Biochemist: The target is a STAS domain-containing protein from Streptomyces.

Target sequence: MRRQPPQGPQLAEPSDSRLVIDVKRTPDGSTALLLTGEFDVHTVNSLSDTIVTLIESDTRCLRLDLSGVTWCDNGSLYTLLGLKEAVGAADGYLALSWTGWPVAQAIARNRLWQLLRR

Starting minibinder: MTKEELREKLKRLLREYVSRLDIPGGVAVYVVRIAVTKDGRVVFVFLPAYKPDGEEDRRIYREMKRKLAEAVEAYNREAAA

Structural biologist: Every structure and binding outcome here is a computed prediction, not a measurement.

Biochemist: The first trial is V43R. Val43, on the binder's second strand, rests against target Ala89 and Ala90. Does the binder attach better after the change?

Structural biologist: No, it is predicted to attach less well. No reliable pose emerges, but a long, charged arginine probably suits these small nonpolar side chains poorly. The starting design remains the incumbent.

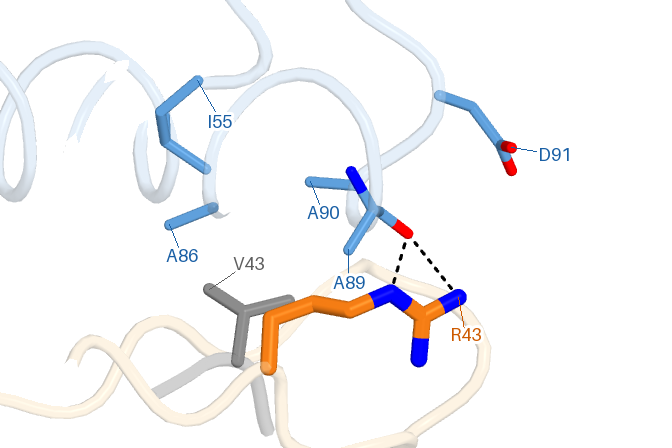
V43R near target Ala86, Ala89 and Ala90, with the old side chain gray, the new one orange and target residues blue. Dashes in these pictures mark polar contacts in a single prediction; the description keeps to bonds found in a majority of the models.

Biochemist: Ala35, on the binder's first strand, touches target Ile55 and Glu56. Is A35G worth pursuing?

Structural biologist: No, it is expected to bind worse. Its placement is uncertain, though glycine may cost both a packing methyl group and some strand stability.

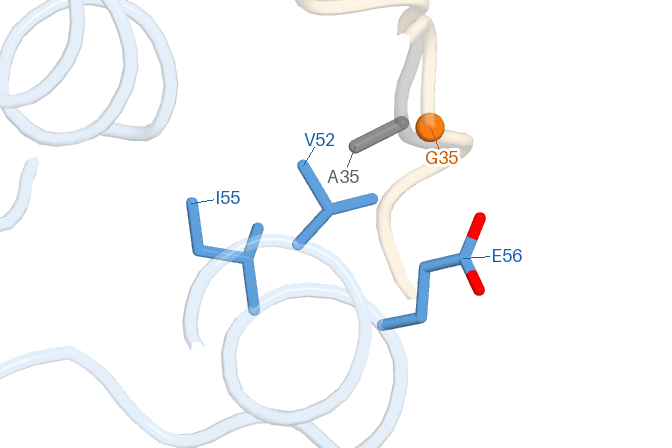
A35G beside target Val52, Ile55 and Glu56.

Biochemist: A35I enlarges that same alanine next to target Ile55 and Glu56. Is this a better binder than the incumbent?

Structural biologist: No, it is a poorer one in the prediction, with no dependable pose. Isoleucine generally suits strands, so I suspect its bulk is the difficulty.

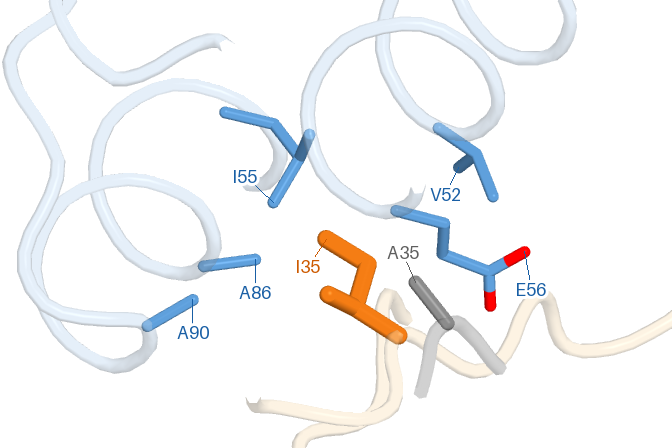
A35I with target Val52, Ile55, Glu56, Ala86 and Ala90.

Biochemist: Which direction does binding move with A35L, which puts leucine where the alanine meets target Ile55 and Glu56?

Structural biologist: Downward, as modelled. The new contacts are unresolved, but moving the branch farther from the backbone apparently still leaves too much side chain for the space.

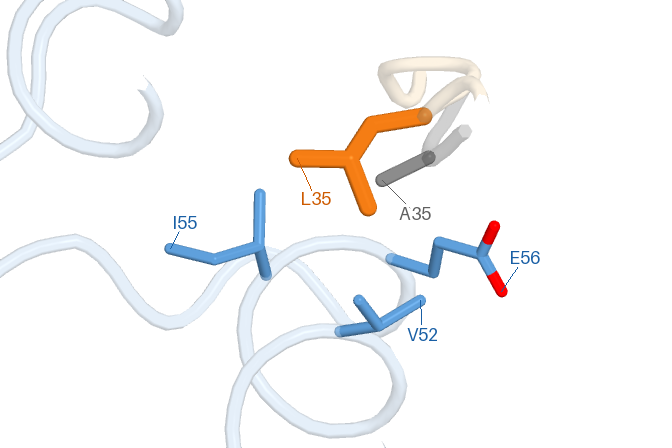
A35L alongside target Val52, Ile55 and Glu56.

Biochemist: A35E brings a charge to that contact with target Ile55 and Glu56. What is the effect?

Structural biologist: Negative, and the predicted loss is large. There is no trustworthy pose, but glutamate could add repulsion from target Glu56 to the crowding. Ala35 stays.

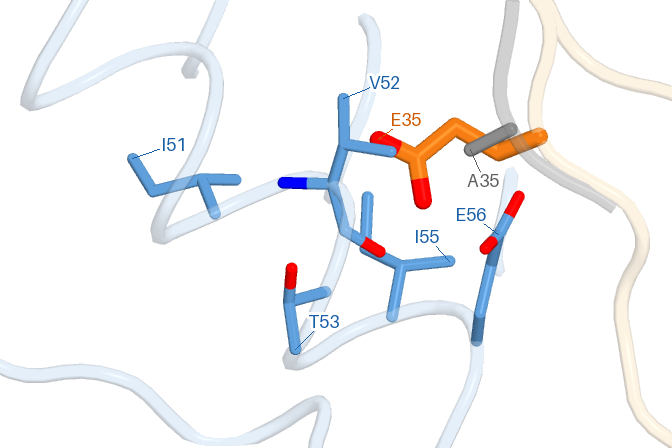
A35E laid onto the earlier design's pose, near target Val52, Ile55 and Glu56.

Biochemist: Binder Gly54 sits in a loop with no consistent target contact. Does G54T make the binder attach better?

Structural biologist: No, predicted binding is about as before. Threonine finds no lasting partner either, which may be why it matters so little. The incumbent stands.

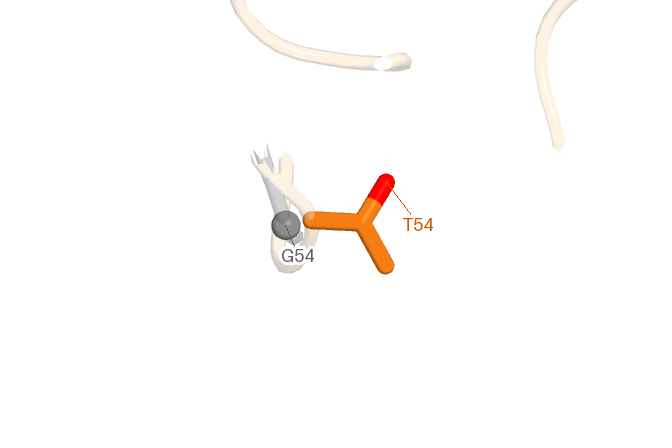
G54T, with the old binder laid onto the new pose and no target residue close enough to draw.

Biochemist: Phe46, on the binder's second strand, only grazes target Gly82. Is F46L worth pursuing?

Structural biologist: Yes, it is predicted to bind far better and becomes the incumbent. Leucine also just grazes Gly82, while packing is lost between binder Thr37 and target Ala90, and between binder Leu47 and target Thr79. These contacts don't explain the gain.

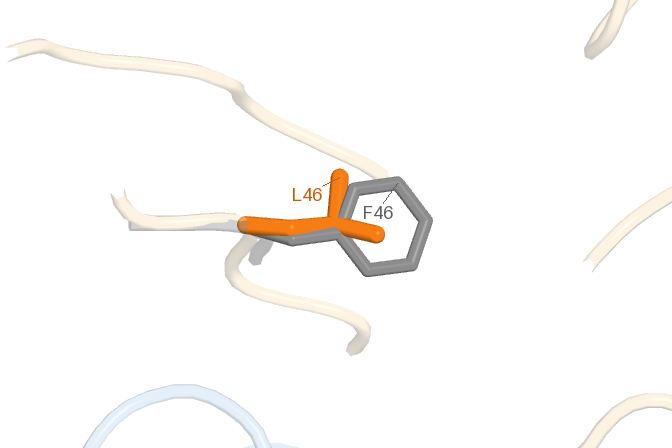
F46L, with no target residue near enough to be shown.

Biochemist: On the same strand, Pro48 lies against target Tyr78 and Thr79, with a backbone hydrogen bond to Thr79. Does P48L give a better binder than the incumbent?

Structural biologist: Yes, it is the better binder by prediction, and P48L is carried forward with F46L. Leucine keeps the hydrogen bond and the Tyr78 contact but no longer packs against Thr79. Binder Leu47 regains that contact, and binder Ala35 reaches target Val52. Removing proline may let the strand settle more naturally.

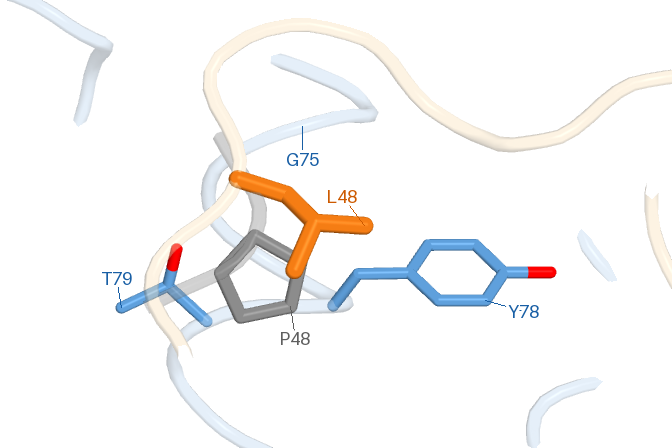
P48L beside target Gly75, Tyr78 and Thr79.

Biochemist: Thr37, on the binder's first strand, now only brushes target Ile55 and Ala90. Which way does binding move with T37D?

Structural biologist: Sharply downward in the prediction. Aspartate holds no steady contact, and the pose shifts. Binder Lys38 leaves target Ser57 and Asp58, and binder Arg41 loses its hydrogen bond to the backbone of target Ala89. New contacts, from binder Lys3 to target Glu56 and binder Phe44 to target Ile51 and Val52, don't compensate. A carboxylate is probably unwelcome beside this nonpolar patch.

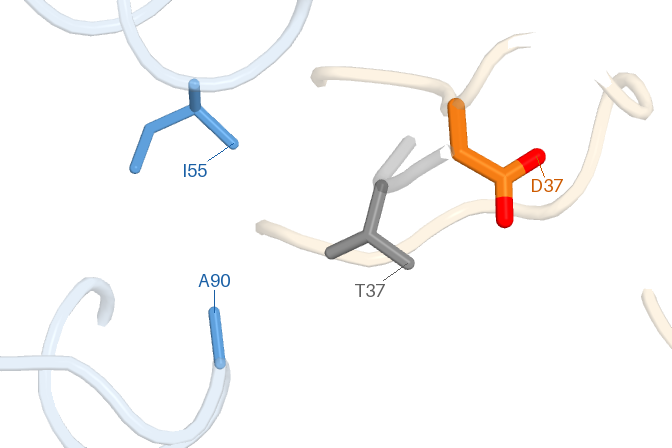
T37D near target Ile55 and Ala90.

Biochemist: Arg33, also on the first strand, forms a salt bridge with target Asp49. What is the effect of R33L?

Structural biologist: Strongly negative, as computed. Leucine only skims target Ser48, Asp49 and Val52. Binder Ala35 also loses target Val52, and binder Leu48 loses target Tyr78. A greasy side chain may hinder hydration of the serine and aspartate while offering them no polar partner.

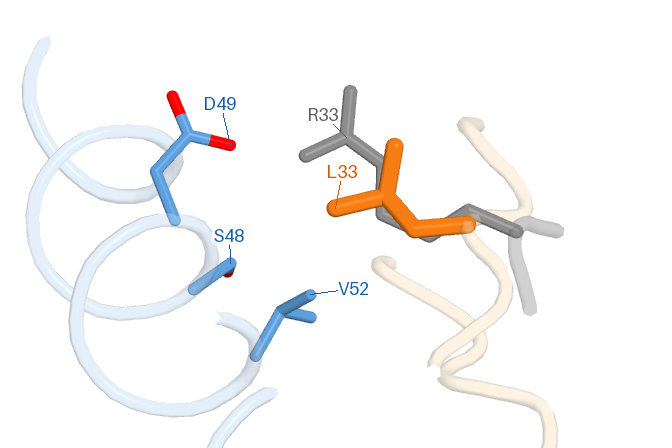
R33L with target Ser48, Asp49 and Val52.

Biochemist: V43K returns to the binder valine that sits against target Ala89 and Ala90. Does it attach better?

Structural biologist: No, it is predicted to attach far less well, and it can't be placed with confidence. As with arginine, the likely problem is a long, charged side chain on a nonpolar surface.

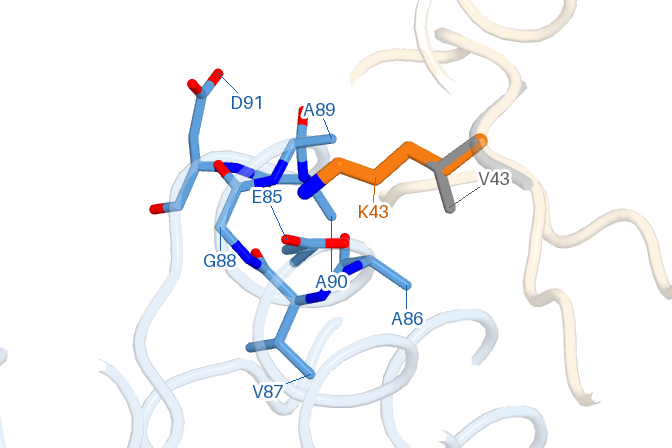
V43K laid onto the earlier design's pose, by target Ala86, Ala89 and Ala90.

Biochemist: Leu47, on the binder's second strand, contacts target Ser48 and Thr79. Is L47S worth pursuing?

Structural biologist: Not for binding, which is modelled as about unchanged, so leucine stays. Serine hydrogen-bonds to target Ser48, and binder Arg33 to target Asn45. Among other shifts, binder Val45 trades target Leu83 for Val52. The polar bonds may offset the lost packing.

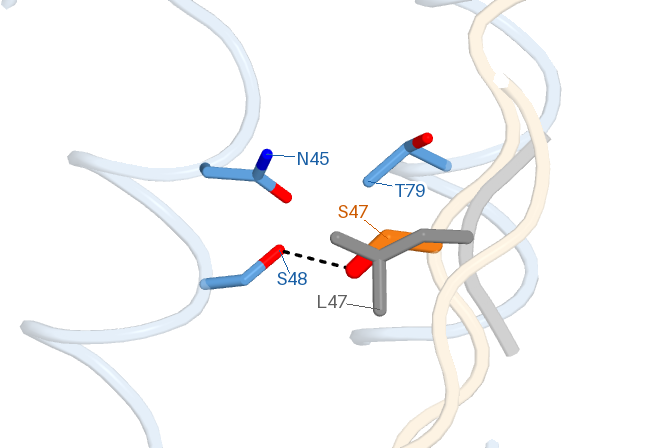
L47S near target Asn45, Ser48 and Thr79.

Biochemist: Phe44, on that strand too, makes glancing contact with target Ala86. Is the F44R version a better binder?

Structural biologist: No, it is predicted to be on par and isn't kept. Arginine forms a salt bridge with target Glu85. Binder Val29, Leu47 and Ala49 gain packing while Ala35, Val45 and Leu48 lose some, so the effects plausibly cancel.

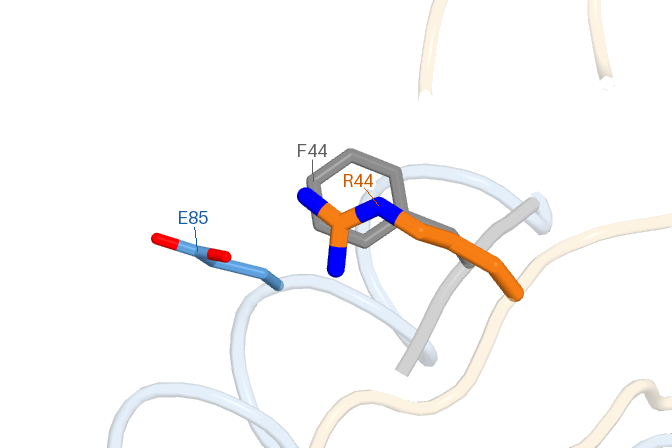
F44R beside target Glu85.

Biochemist: R33K replaces the binder arginine paired with target Asp49. Which direction does binding move?

Structural biologist: Nowhere; the prediction stays flat, and the incumbent holds. Lysine keeps the salt bridge and hydrogen-bonds to target Asn45 and Ser48. Such bonds may bring little net benefit when water can supply them too.

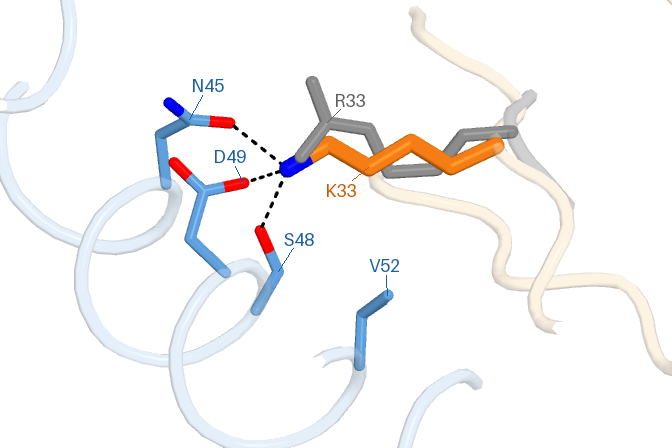
R33K among target Asn45, Ser48, Asp49 and Val52.

Biochemist: F44W enlarges the binder phenylalanine that brushes target Ala86. What is the effect?

Structural biologist: Negative, by prediction. Tryptophan makes only slight contact with target Gly82 and Ala86. Binder Thr37 and Val45 pick up target Ala90 and Gly82 respectively, while binder Lys38 loses target Ser57. The larger ring seems to add bulk without useful packing of its own.

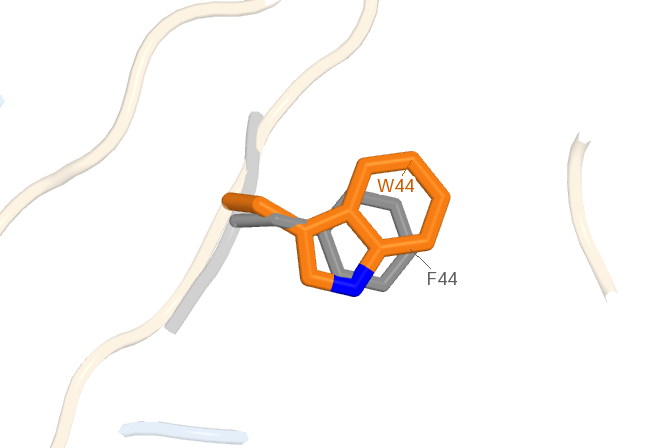
F44W, with no target residue within drawing range.

Biochemist: R33S puts a small polar residue in place of the arginine that bridges to target Asp49. Does the binder attach better?

Structural biologist: Yes, it is predicted to attach better, and R33S joins the incumbent. Serine has no persistent target contact. Binder Val29, Leu47 and Ala49 gain target Val41, Leu83 and Gly75 respectively, while binder Ala35, Val45 and Leu48 lose target Glu56, Leu83 and Tyr78. The salt bridge appears dispensable. Perhaps serine lets the binder reseat while, unlike leucine, leaving the polar patch hydrated.

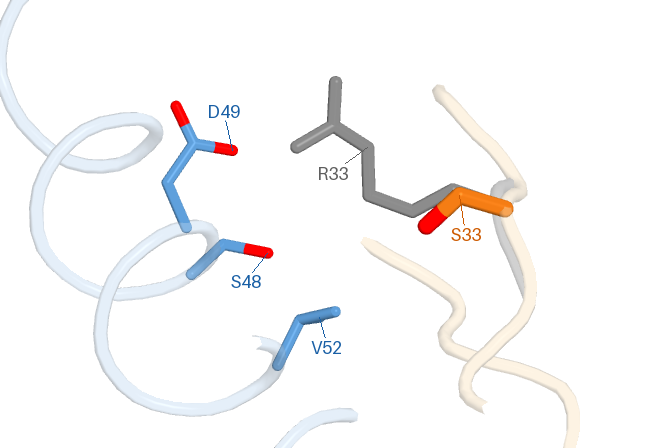
R33S with target Ser48, Asp49 and Val52.

Biochemist: Ala49, in a binder loop, now rests on target Gly75. Is A49E worth pursuing?

Structural biologist: Not for binding; it is expected to be about the same, so alanine stays. Glutamate touches target Val41 as well as Gly75 but comes close to target Asp73. Charge repulsion may cancel the added packing.

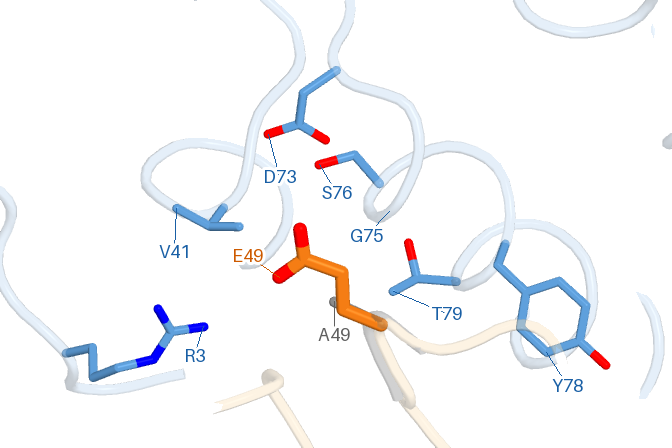
A49E near target Val41, Asp73 and Gly75.

Biochemist: A49I puts a larger hydrophobe in place of that alanine on target Gly75. Is it a better binder than the incumbent?

Structural biologist: No, it is computed to be poorer. Isoleucine reaches target Val41, Gly75 and Thr79, so the contacts alone don't account for the loss. Its branching near the backbone may be harder to accommodate than alanine or flexible glutamate.

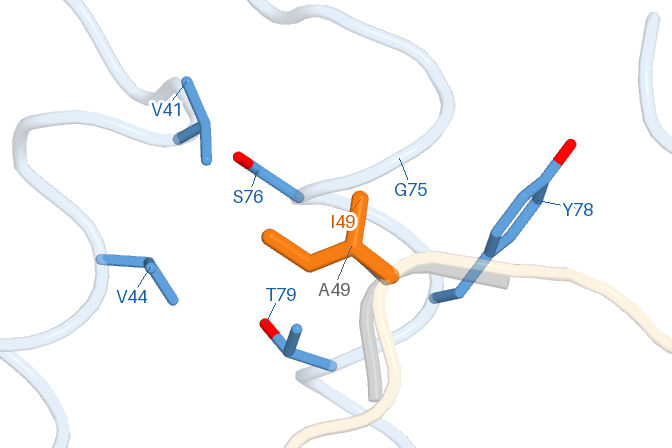
A49I beside target Val41, Gly75 and Thr79.

Biochemist: Lys38, in the loop between the binder's strands, lies against target Asp58. Which way does binding move with K38E?

Structural biologist: Steeply downward, as modelled. Glutamate puts a negative charge next to Asp58, probably turning attraction into repulsion. Lysine stays.

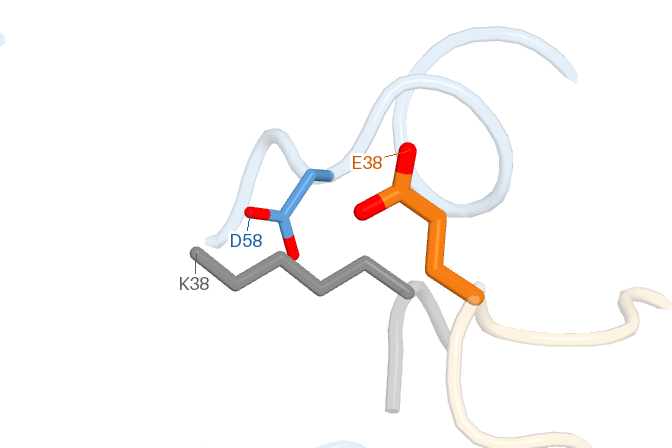
K38E next to target Asp58.

Biochemist: Which design comes out best overall?

Structural biologist: The one carrying F46L, P48L and R33S. It is predicted to bind far better than the start, with a confidently modelled interface.

Final sequence: MTKEELREKLKRLLREYVSRLDIPGGVAVYVVSIAVTKDGRVVFVLLLAYKPDGEEDRRIYREMKRKLAEAVEAYNREAAA

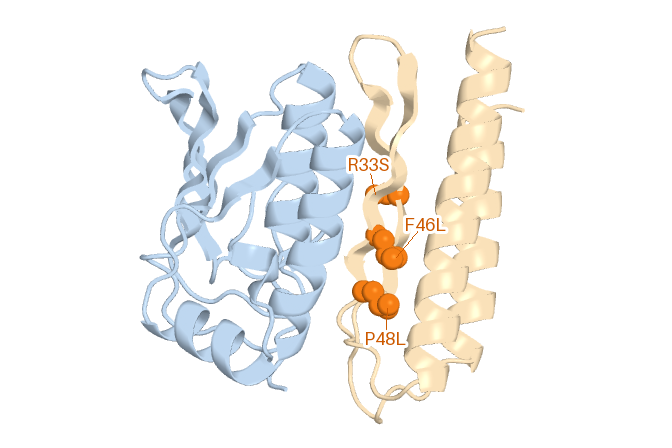
The whole final complex, with the target pale blue, the binder pale orange and the side chains changed by F46L, P48L and R33S as orange spheres.

Biochemist: What does this target want from a binder?

Structural biologist: The predictions favor strands that lay compact nonpolar side chains against the target's helices. Binder Ala35 meets target Ile55, Val43 meets Ala89 and Ala90, and Val45 meets Ala86. Binder Leu47 spans target Ser48, Thr79 and Leu83, though serine does about as well there in an earlier incumbent. From the loops, binder Val29 and Ala49 touch target Val41 and Gly75.

Around that core, they favor positive residues facing the target's acids: binder Lys38 by Asp58, Arg41 with Asp91, and Lys65 with Glu85. Binder Val36 adds a backbone hydrogen bond to target Glu56, and binder Lys51 contacts target Tyr78, Asn110 and Leu112. Of these surrounding positions, only 38 is probed by a trial.

They also prefer leucine at binder positions 46 and 48 and serine at 33, even though 46 and 33 make little direct contact. They disfavor shrinking or enlarging Ala35, long positive side chains at 43, acids at 35, 37 or 38, leucine at 33, tryptophan at 44 and isoleucine at 49.